Nanobody mutations against a DnaA C-terminal domain protein

A glutamate on one of the target's helices lay within reach of two binder loops, with a histidine beside it and a tyrosine one turn away. The target was a chromosomal replication initiator DnaA C-terminal domain-containing protein from a Pseudonocardiales bacterium, and the binder was a 119-residue nanobody. Nothing was measured: all structures and outcomes came from computational prediction.

Target sequence: MSNSSSPYAPRRRLRSSLRQIQELVADYYALGPGELLGRSRTRELSAARHLAIYLAHEITGASLRALGEAFQRDHTTVLYALRRVSADLGRDPCAVAALETLRRQLETAQQPSEENQLVQLHPMEGGS

Starting nanobody: QVKLEESGGGLVQAGRSLRLSCAASEHLDSLFKIGWFRQAPGKERESVAVINPIIDDTSYADSVKGRFTISRDNAKKTLYLQMNSLKPEDTAVYYCAAKPSGSFRFSSWGQGTQVTVSS

Numbering ran sequentially along each chain, with no antibody scheme applied. Mutations always refer to the binder, and each step was built on the running best, initially the starting nanobody.

Step 1. D57F replaced a CDR2 aspartate that hydrogen-bonded to target S86. With D57F included, the binder was predicted to outbind the running best. The pose shifted, and the new ring lay against target R83, S86 and A87. Covering this stretch of helix was probably worth more than one polar bond. D57F was carried forward.

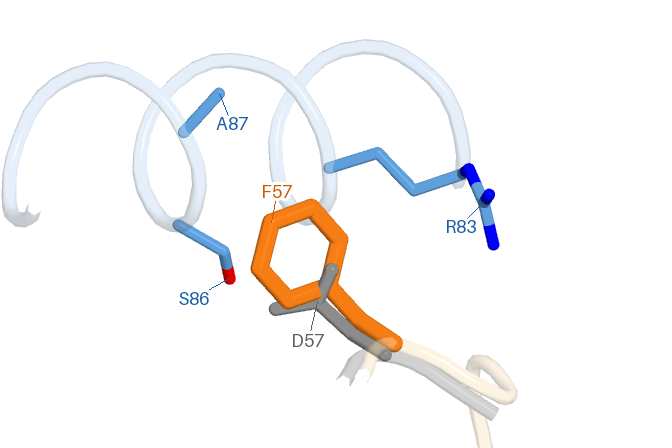
D57F beside target R83, S86 and A87, with the old side chain gray, the new one orange and target residues blue. Each close-up shows one of several predicted models, with close polar atoms joined by dashes; only those that persist from model to model count as bonds in the text.

Step 2. G102Y+F104Q changed two CDR3 residues. G102 made backbone-to-backbone hydrogen bonds with target E58 and I59, while F104 packed against those two plus target R103 and E107. The variant was expected to show much weaker binding than the running best. In a shifted pose, Y102 rested on target T60 without those bonds, Q104 reached only target E107, and binder F57 left target R83. Either the added bulk or the lost ring could have been responsible.

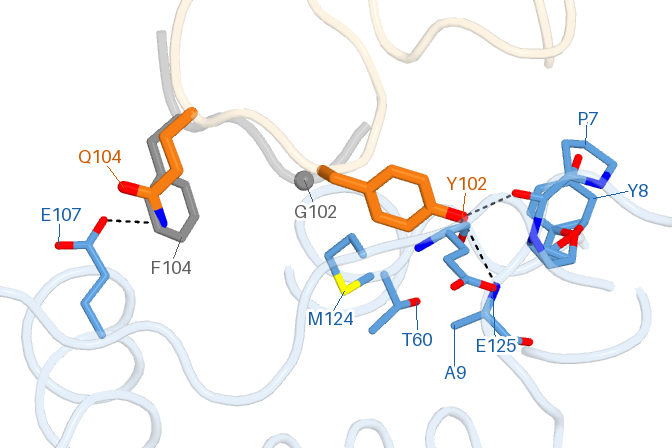
G102Y+F104Q, with target residues including T60 and E107.

Step 3. F32I+I55V shrank two hydrophobic residues. In CDR1, F32 touched target Y54, H57 and E58; in CDR2, I55 touched target L79, L82 and R83, bonding to the last through its backbone. Put simply, the pair made the modelled binder stick less tightly. V55 kept its contacts, but I32 missed target Y54. As the pose moved, binder F104 gained target L55, while binder N52 lost its bond to target H57 and binder F57 lost target R83. Removing the ring seemed the likelier cost, though it was not isolated.

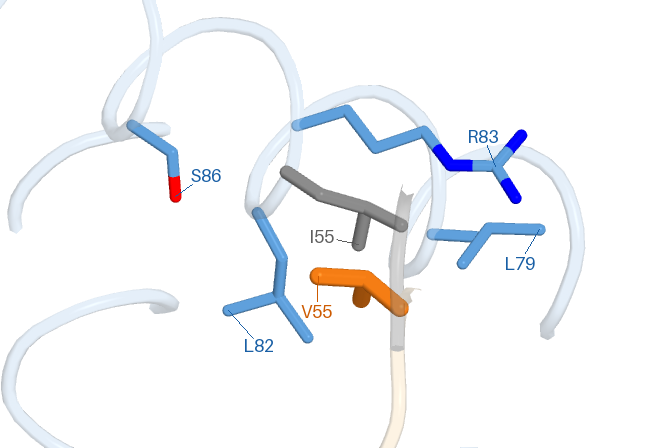
I55V among target L79, L82, R83 and S86.

Step 4. S101T+F104W enlarged a CDR3 serine that only grazed target E58 through G61, along with the ring resting on target E58, I59, R103 and E107. This variant gave a predicted affinity loss. T101 met target G61, and W104 traded target E58 for L106. The larger indole may have fitted less well, but the contacts offered no clear explanation.

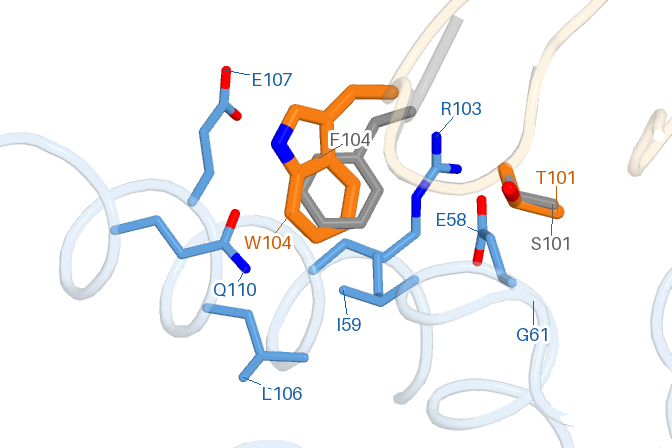
S101T+F104W, with target residues including E58, I59, G61, R103, L106 and E107.

Step 5. N52L+G102A altered the CDR2 asparagine that hydrogen-bonded to target H57 and the glycine paired with the backbone of target E58 and I59. Against the running best, the variant lost heavily on predicted affinity. No reliable binding arrangement emerged, so its contacts could not be read. Leucine cannot make asparagine's side-chain bond, and even a methyl group might crowd a close backbone pairing, but both explanations remained conjecture.

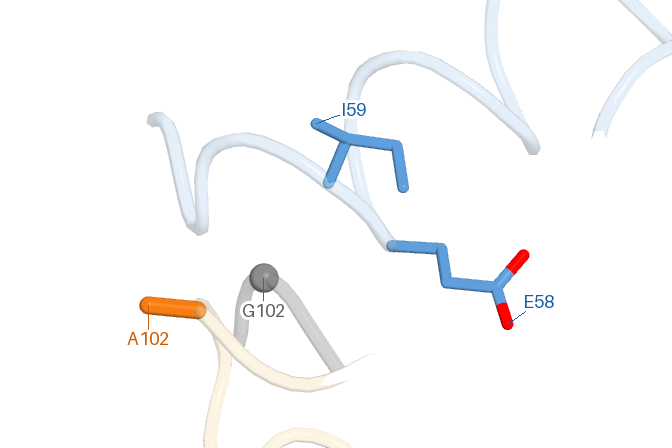
G102A near target E58 and I59, with the variant laid onto the earlier design's pose.

Step 6. N52I+F57S again changed the partner of target H57, together with the ring covering target R83, S86 and A87. In terms of computed binding, this was a setback relative to the running best. The pose shifted, I52 only brushed target Y54 and S86, and S57 hydrogen-bonded to target S86. As with the original aspartate, that bond seemed a poor substitute for aromatic packing, although the missing bond to target H57 may also have mattered.

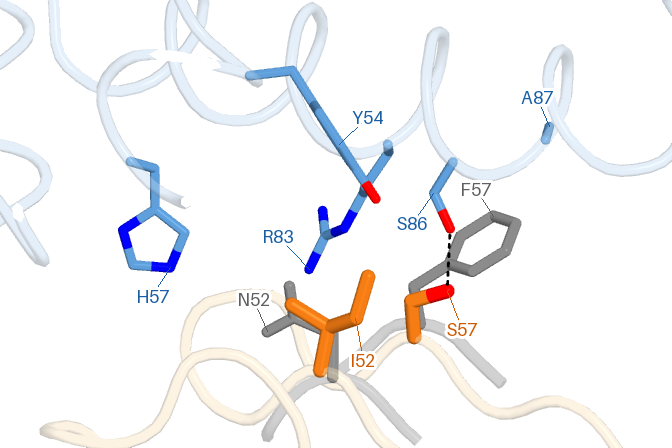
N52I+F57S near target Y54, H57, R83, S86 and A87.

Step 7. S101R+F104P replaced the serine skimming target E58 through G61 and the phenylalanine set against target I59 and its neighbours. With both included, the binder was expected to underperform the running best by a wide margin. R101 hardly reached target G61, and P104 found no stable partner. Binder G102 lost both backbone bonds, and binder F57 lost target R83. Proline may have distorted CDR3 as well as removing the ring, though the arginine could have contributed.

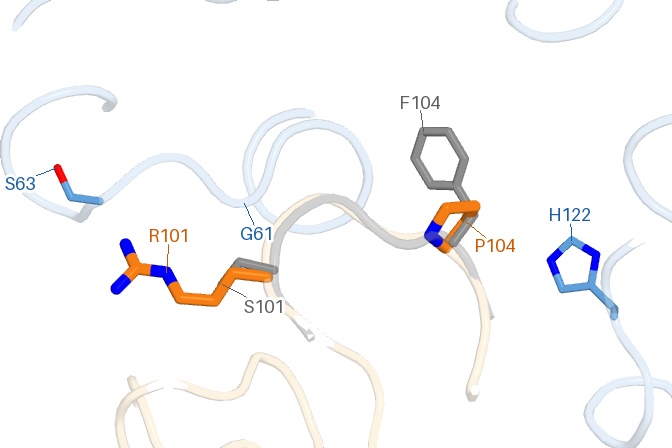
S101R+F104P with target G61, S63 and H122, the old binder laid onto the new pose.

Step 8. F57D+S101G restored the aspartate in place of the ring on target R83, S86 and A87, and removed the side chain lying loosely near target E58 through G61. The variant was predicted to bind far more weakly than the running best. D57 bonded to target S86, G101 remained a marginal contact, and the pose shifted, taking binder F104 off target E58. Undoing step 1 presumably explained part of the drop, and a second consecutive glycine may have loosened CDR3.

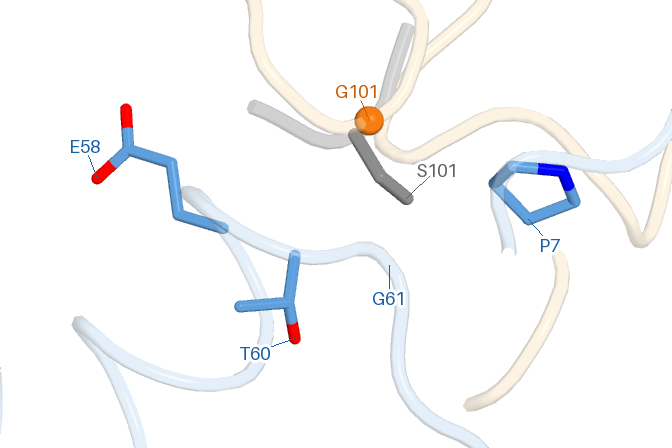
S101G near target P7, E58, T60 and G61, the old binder laid onto the new pose.

Step 9. F104L alone changed the residue packed against target E58, I59, R103 and E107. In short, it loosened the binder's predicted hold. Leucine retained only target E107. Hydrophobicity by itself was apparently insufficient here, and a flat phenyl ring seemed better shaped to span the isoleucine and the aliphatic stems of its charged neighbours.

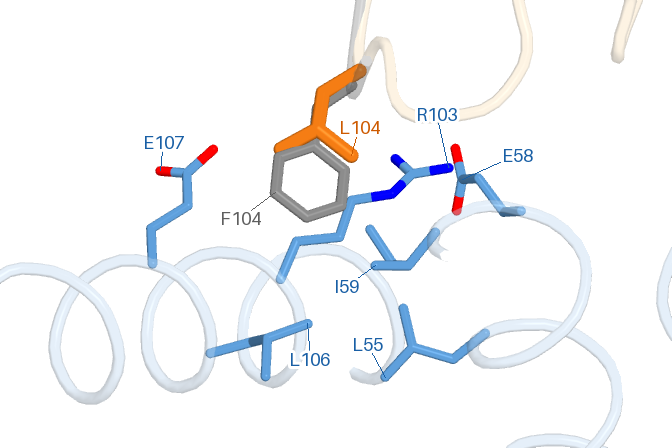
F104L among target L55, E58, I59, R103, L106 and E107.

Step 10. I54T+K99R changed a CDR2 isoleucine touching target H57 and a CDR3 lysine that formed a salt bridge with target E58, close to the like-charged target R103. The result was a predicted affinity gain. T54 kept target H57 and added L64, while R99 preserved both the salt bridge and the nearby like charge. The smaller threonine may have seated better, or arginine may have engaged the carboxylate more fully. Both mutations joined the running best, their contributions unseparated.

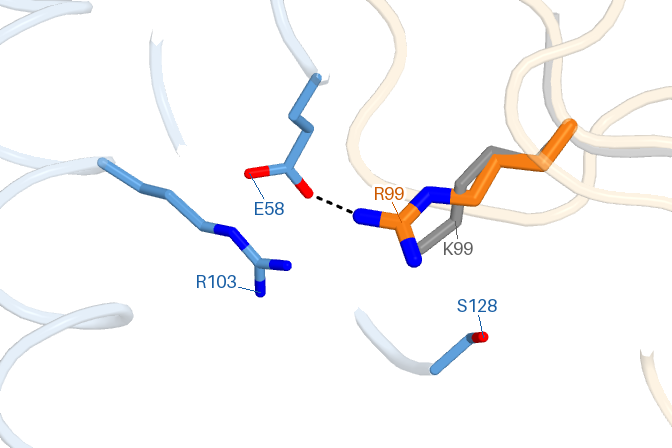
K99R with target E58, R103 and S128, the old binder laid onto the new pose.

Step 11. S101G+G102W changed the serine at the edge of target E58 through G61 and the glycine bonded to the backbone of target E58 and I59. Against the running best, the variant lost by a large margin on computed affinity. The binder adopted a different pose without those bonds, leaving W102 in faint contact with target T60 and G101 with target T60 and G61. An indole probably could not fit where the two backbones had met.

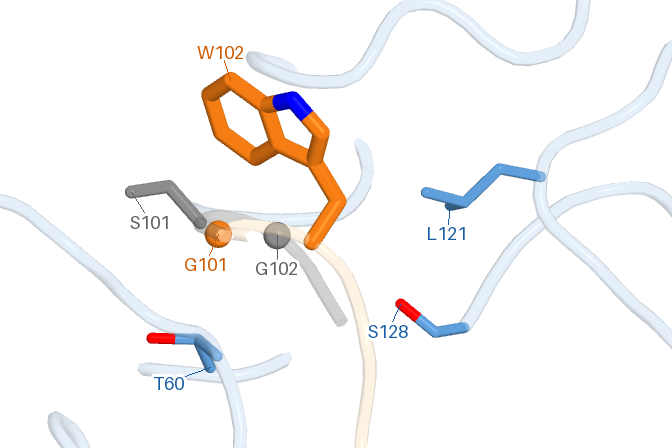
S101G+G102W with target T60, L121 and S128, the old binder laid onto the new pose.

Step 12. R105E+S107T changed two CDR3 residues, neither of which had a lasting contact with the target. In terms of predicted binding, the pair improved on the running best. The pose shifted, and E105 packed against target R11 and formed a salt bridge with it, while T107 stayed free. Reversing the charge plausibly suited the target's arginine-rich N-terminal loop, though it was not tested alone. Both mutations were kept.

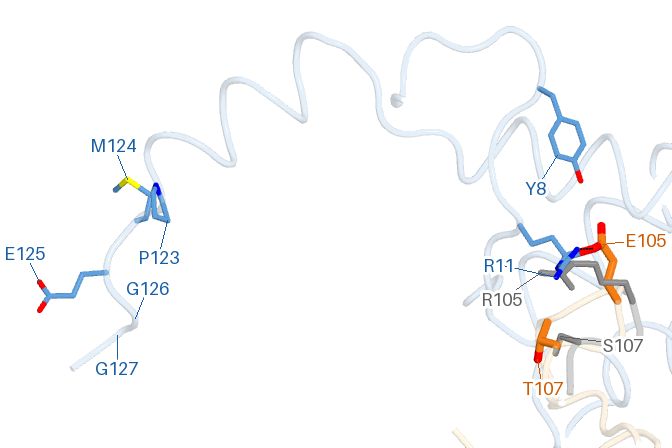
R105E+S107T, with target residues including Y8 and R11.

Step 13. S101A+S103A removed two CDR3 hydroxyls. By now S101 made a backbone hydrogen bond to target R13, which S103 touched lightly. With both alanines, the binder was expected to track the running best closely. A101 only skirted target R13 and E58 through G61, and A103 had no persistent contact. Neither serine appeared to contribute much, and the running best was unchanged.

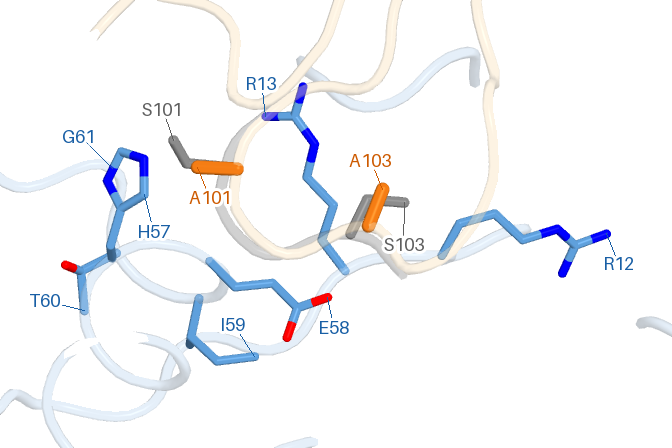
S101A+S103A near target R12, R13 and H57 through G61.

Step 14. S101P+S103H replaced the same two serines beside target R13. The variant was predicted to show stronger binding than the running best. P101 kept the backbone bond to target R13 and packed against target G61, while H103 lay against target R13 and hydrogen-bonded to the backbone of target R11. Proline may have stiffened the loop while histidine extended its reach. The two were carried forward together.

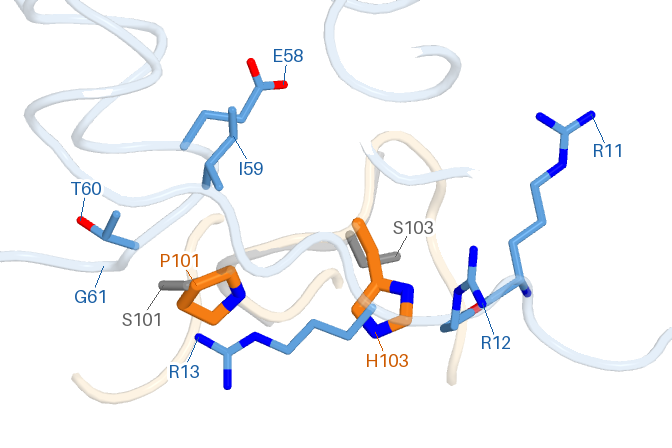
S101P+S103H near target R11 through R13 and E58 through G61.

Step 15. F32L+H103G removed the ring on target Y54, H57 and E58 and the histidine engaging target R11 and R13. Simply put, the modelled binder held on less tightly. L32 missed target Y54, as isoleucine had, and G103 gave up both arginines for a glancing contact with target E58. Binder F104 picked up target L55, which apparently did not offset the losses.

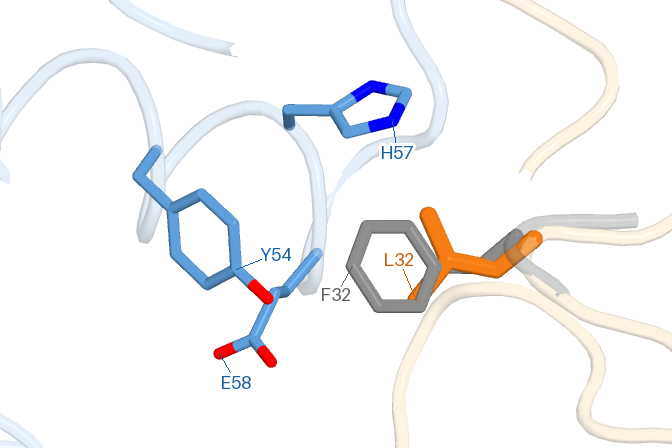
F32L beside target Y54, H57 and E58.

Step 16. F32A+K33R changed the same ring on target Y54, H57 and E58, plus the adjacent CDR1 lysine, by then only grazing target Y54. This gave a large predicted affinity loss. R33 gained a hydrogen bond to target Y54 and a salt bridge with target E58, but A32 scarcely reached E58, and binder F104 lost target E107. The new polar contacts seemingly could not replace the ring's packing.

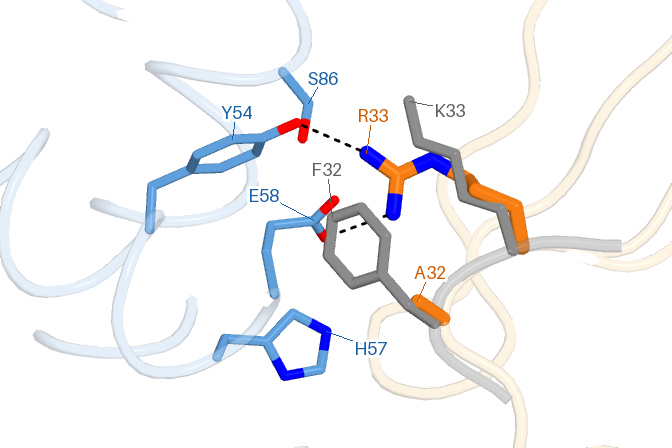
F32A+K33R near target Y54, H57, E58 and S86.

Step 17. G102T+E105T altered the glycine, now bonded to the backbones of target L14, E58 and I59, and the glutamate paired with target R11. Against the running best, the variant fell far short on predicted affinity. T102 kept the bonds to target E58 and I59 but not L14, T105 had no regular partner, and binder P101 lost its bond to target R13. A side chain at binder position 102 thus allowed some backbone pairing, but the two mutations together seemed to release the target's N-terminal loop.

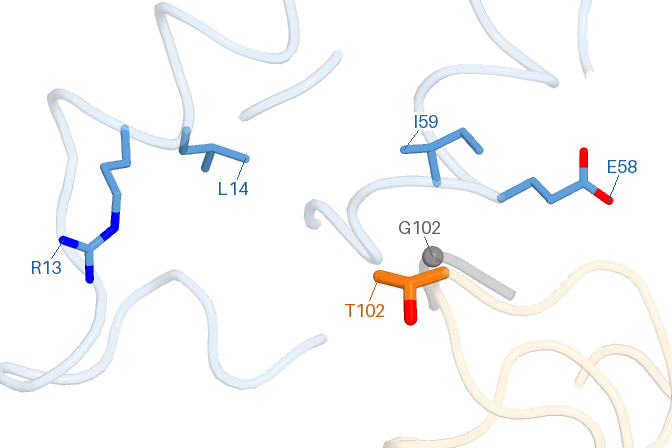
G102T among target R13, L14, E58 and I59.

Step 18. F32A+F57D replaced two rings, one on target Y54, H57 and E58, the other on target R83, S86 and A87. In terms of computed binding, it was a major setback from the running best. A32 barely met target E58, D57 bonded to target S86, and binder D56 lost its backbone bond to target R83, although binder F104 gained target L55. Stripping aromatic cover from two helices probably accounted for the fall.

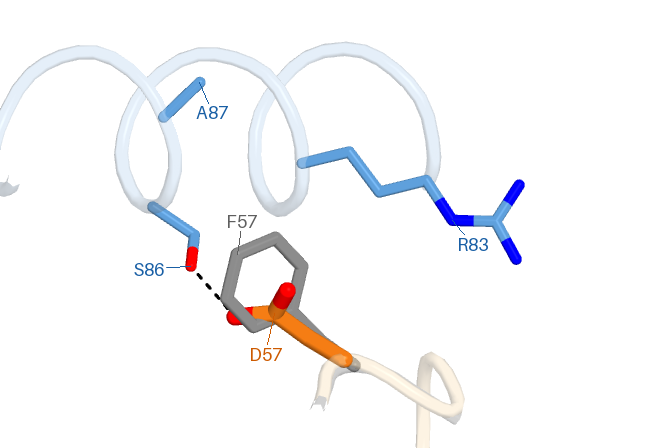
F57D beside target R83, S86 and A87.

The overall best was the design from step 14, carrying I54T+D57F+K99R+S101P+S103H+R105E+S107T. Its interface was modelled with confidence, and it was predicted to bind far better than the start.

Final nanobody: QVKLEESGGGLVQAGRSLRLSCAASEHLDSLFKIGWFRQAPGKERESVAVINPTIDFTSYADSVKGRFTISRDNAKKTLYLQMNSLKPEDTAVYYCAARPPGHFEFTSWGQGTQVTVSS

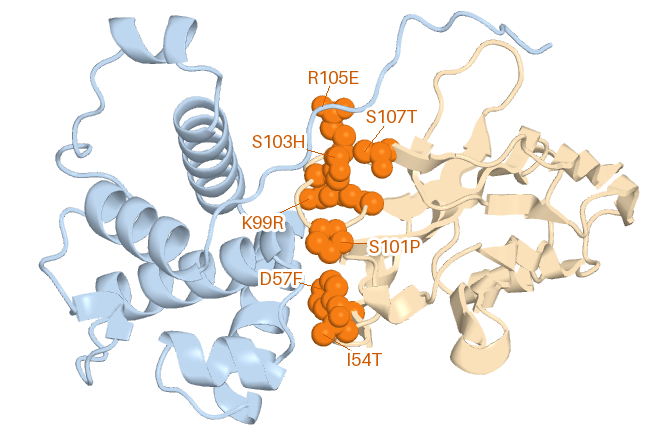
The whole final complex, with the target pale blue, the binder pale orange and side chains that differ from the start as orange spheres.

For this target, the predictions favored three binder phenylalanines: F32 on target Y54, H57 and E58; F57 on target R83, S86 and A87; and F104 on target L14, E58, I59, R103 and E107. Single mutations supported the last two, whereas F32 was only ever changed alongside another residue. Around these rings, the favored design used binder N52 to hydrogen-bond to target H57, binder T54 to touch target H57 and L64, and the hydrophobic binder I55 to cover target L79 and L82.

In CDR3, the predictions favored glycine at position 102, pairing with the backbones of target L14, E58 and I59, and a positive residue at 99 facing target E58. The target's N-terminal loop was best met by binder P101 and H103 near target R13, an acidic E105 opposite target R11, and T107 resting on target P10, though each arrived as half of a pair. The changes to avoid, on these predictions, were shrinking the three rings, enlarging binder F104 to tryptophan, making binder position 52 aliphatic, and adding a side chain at binder position 102, where all four variants, each with a second mutation, fared far worse.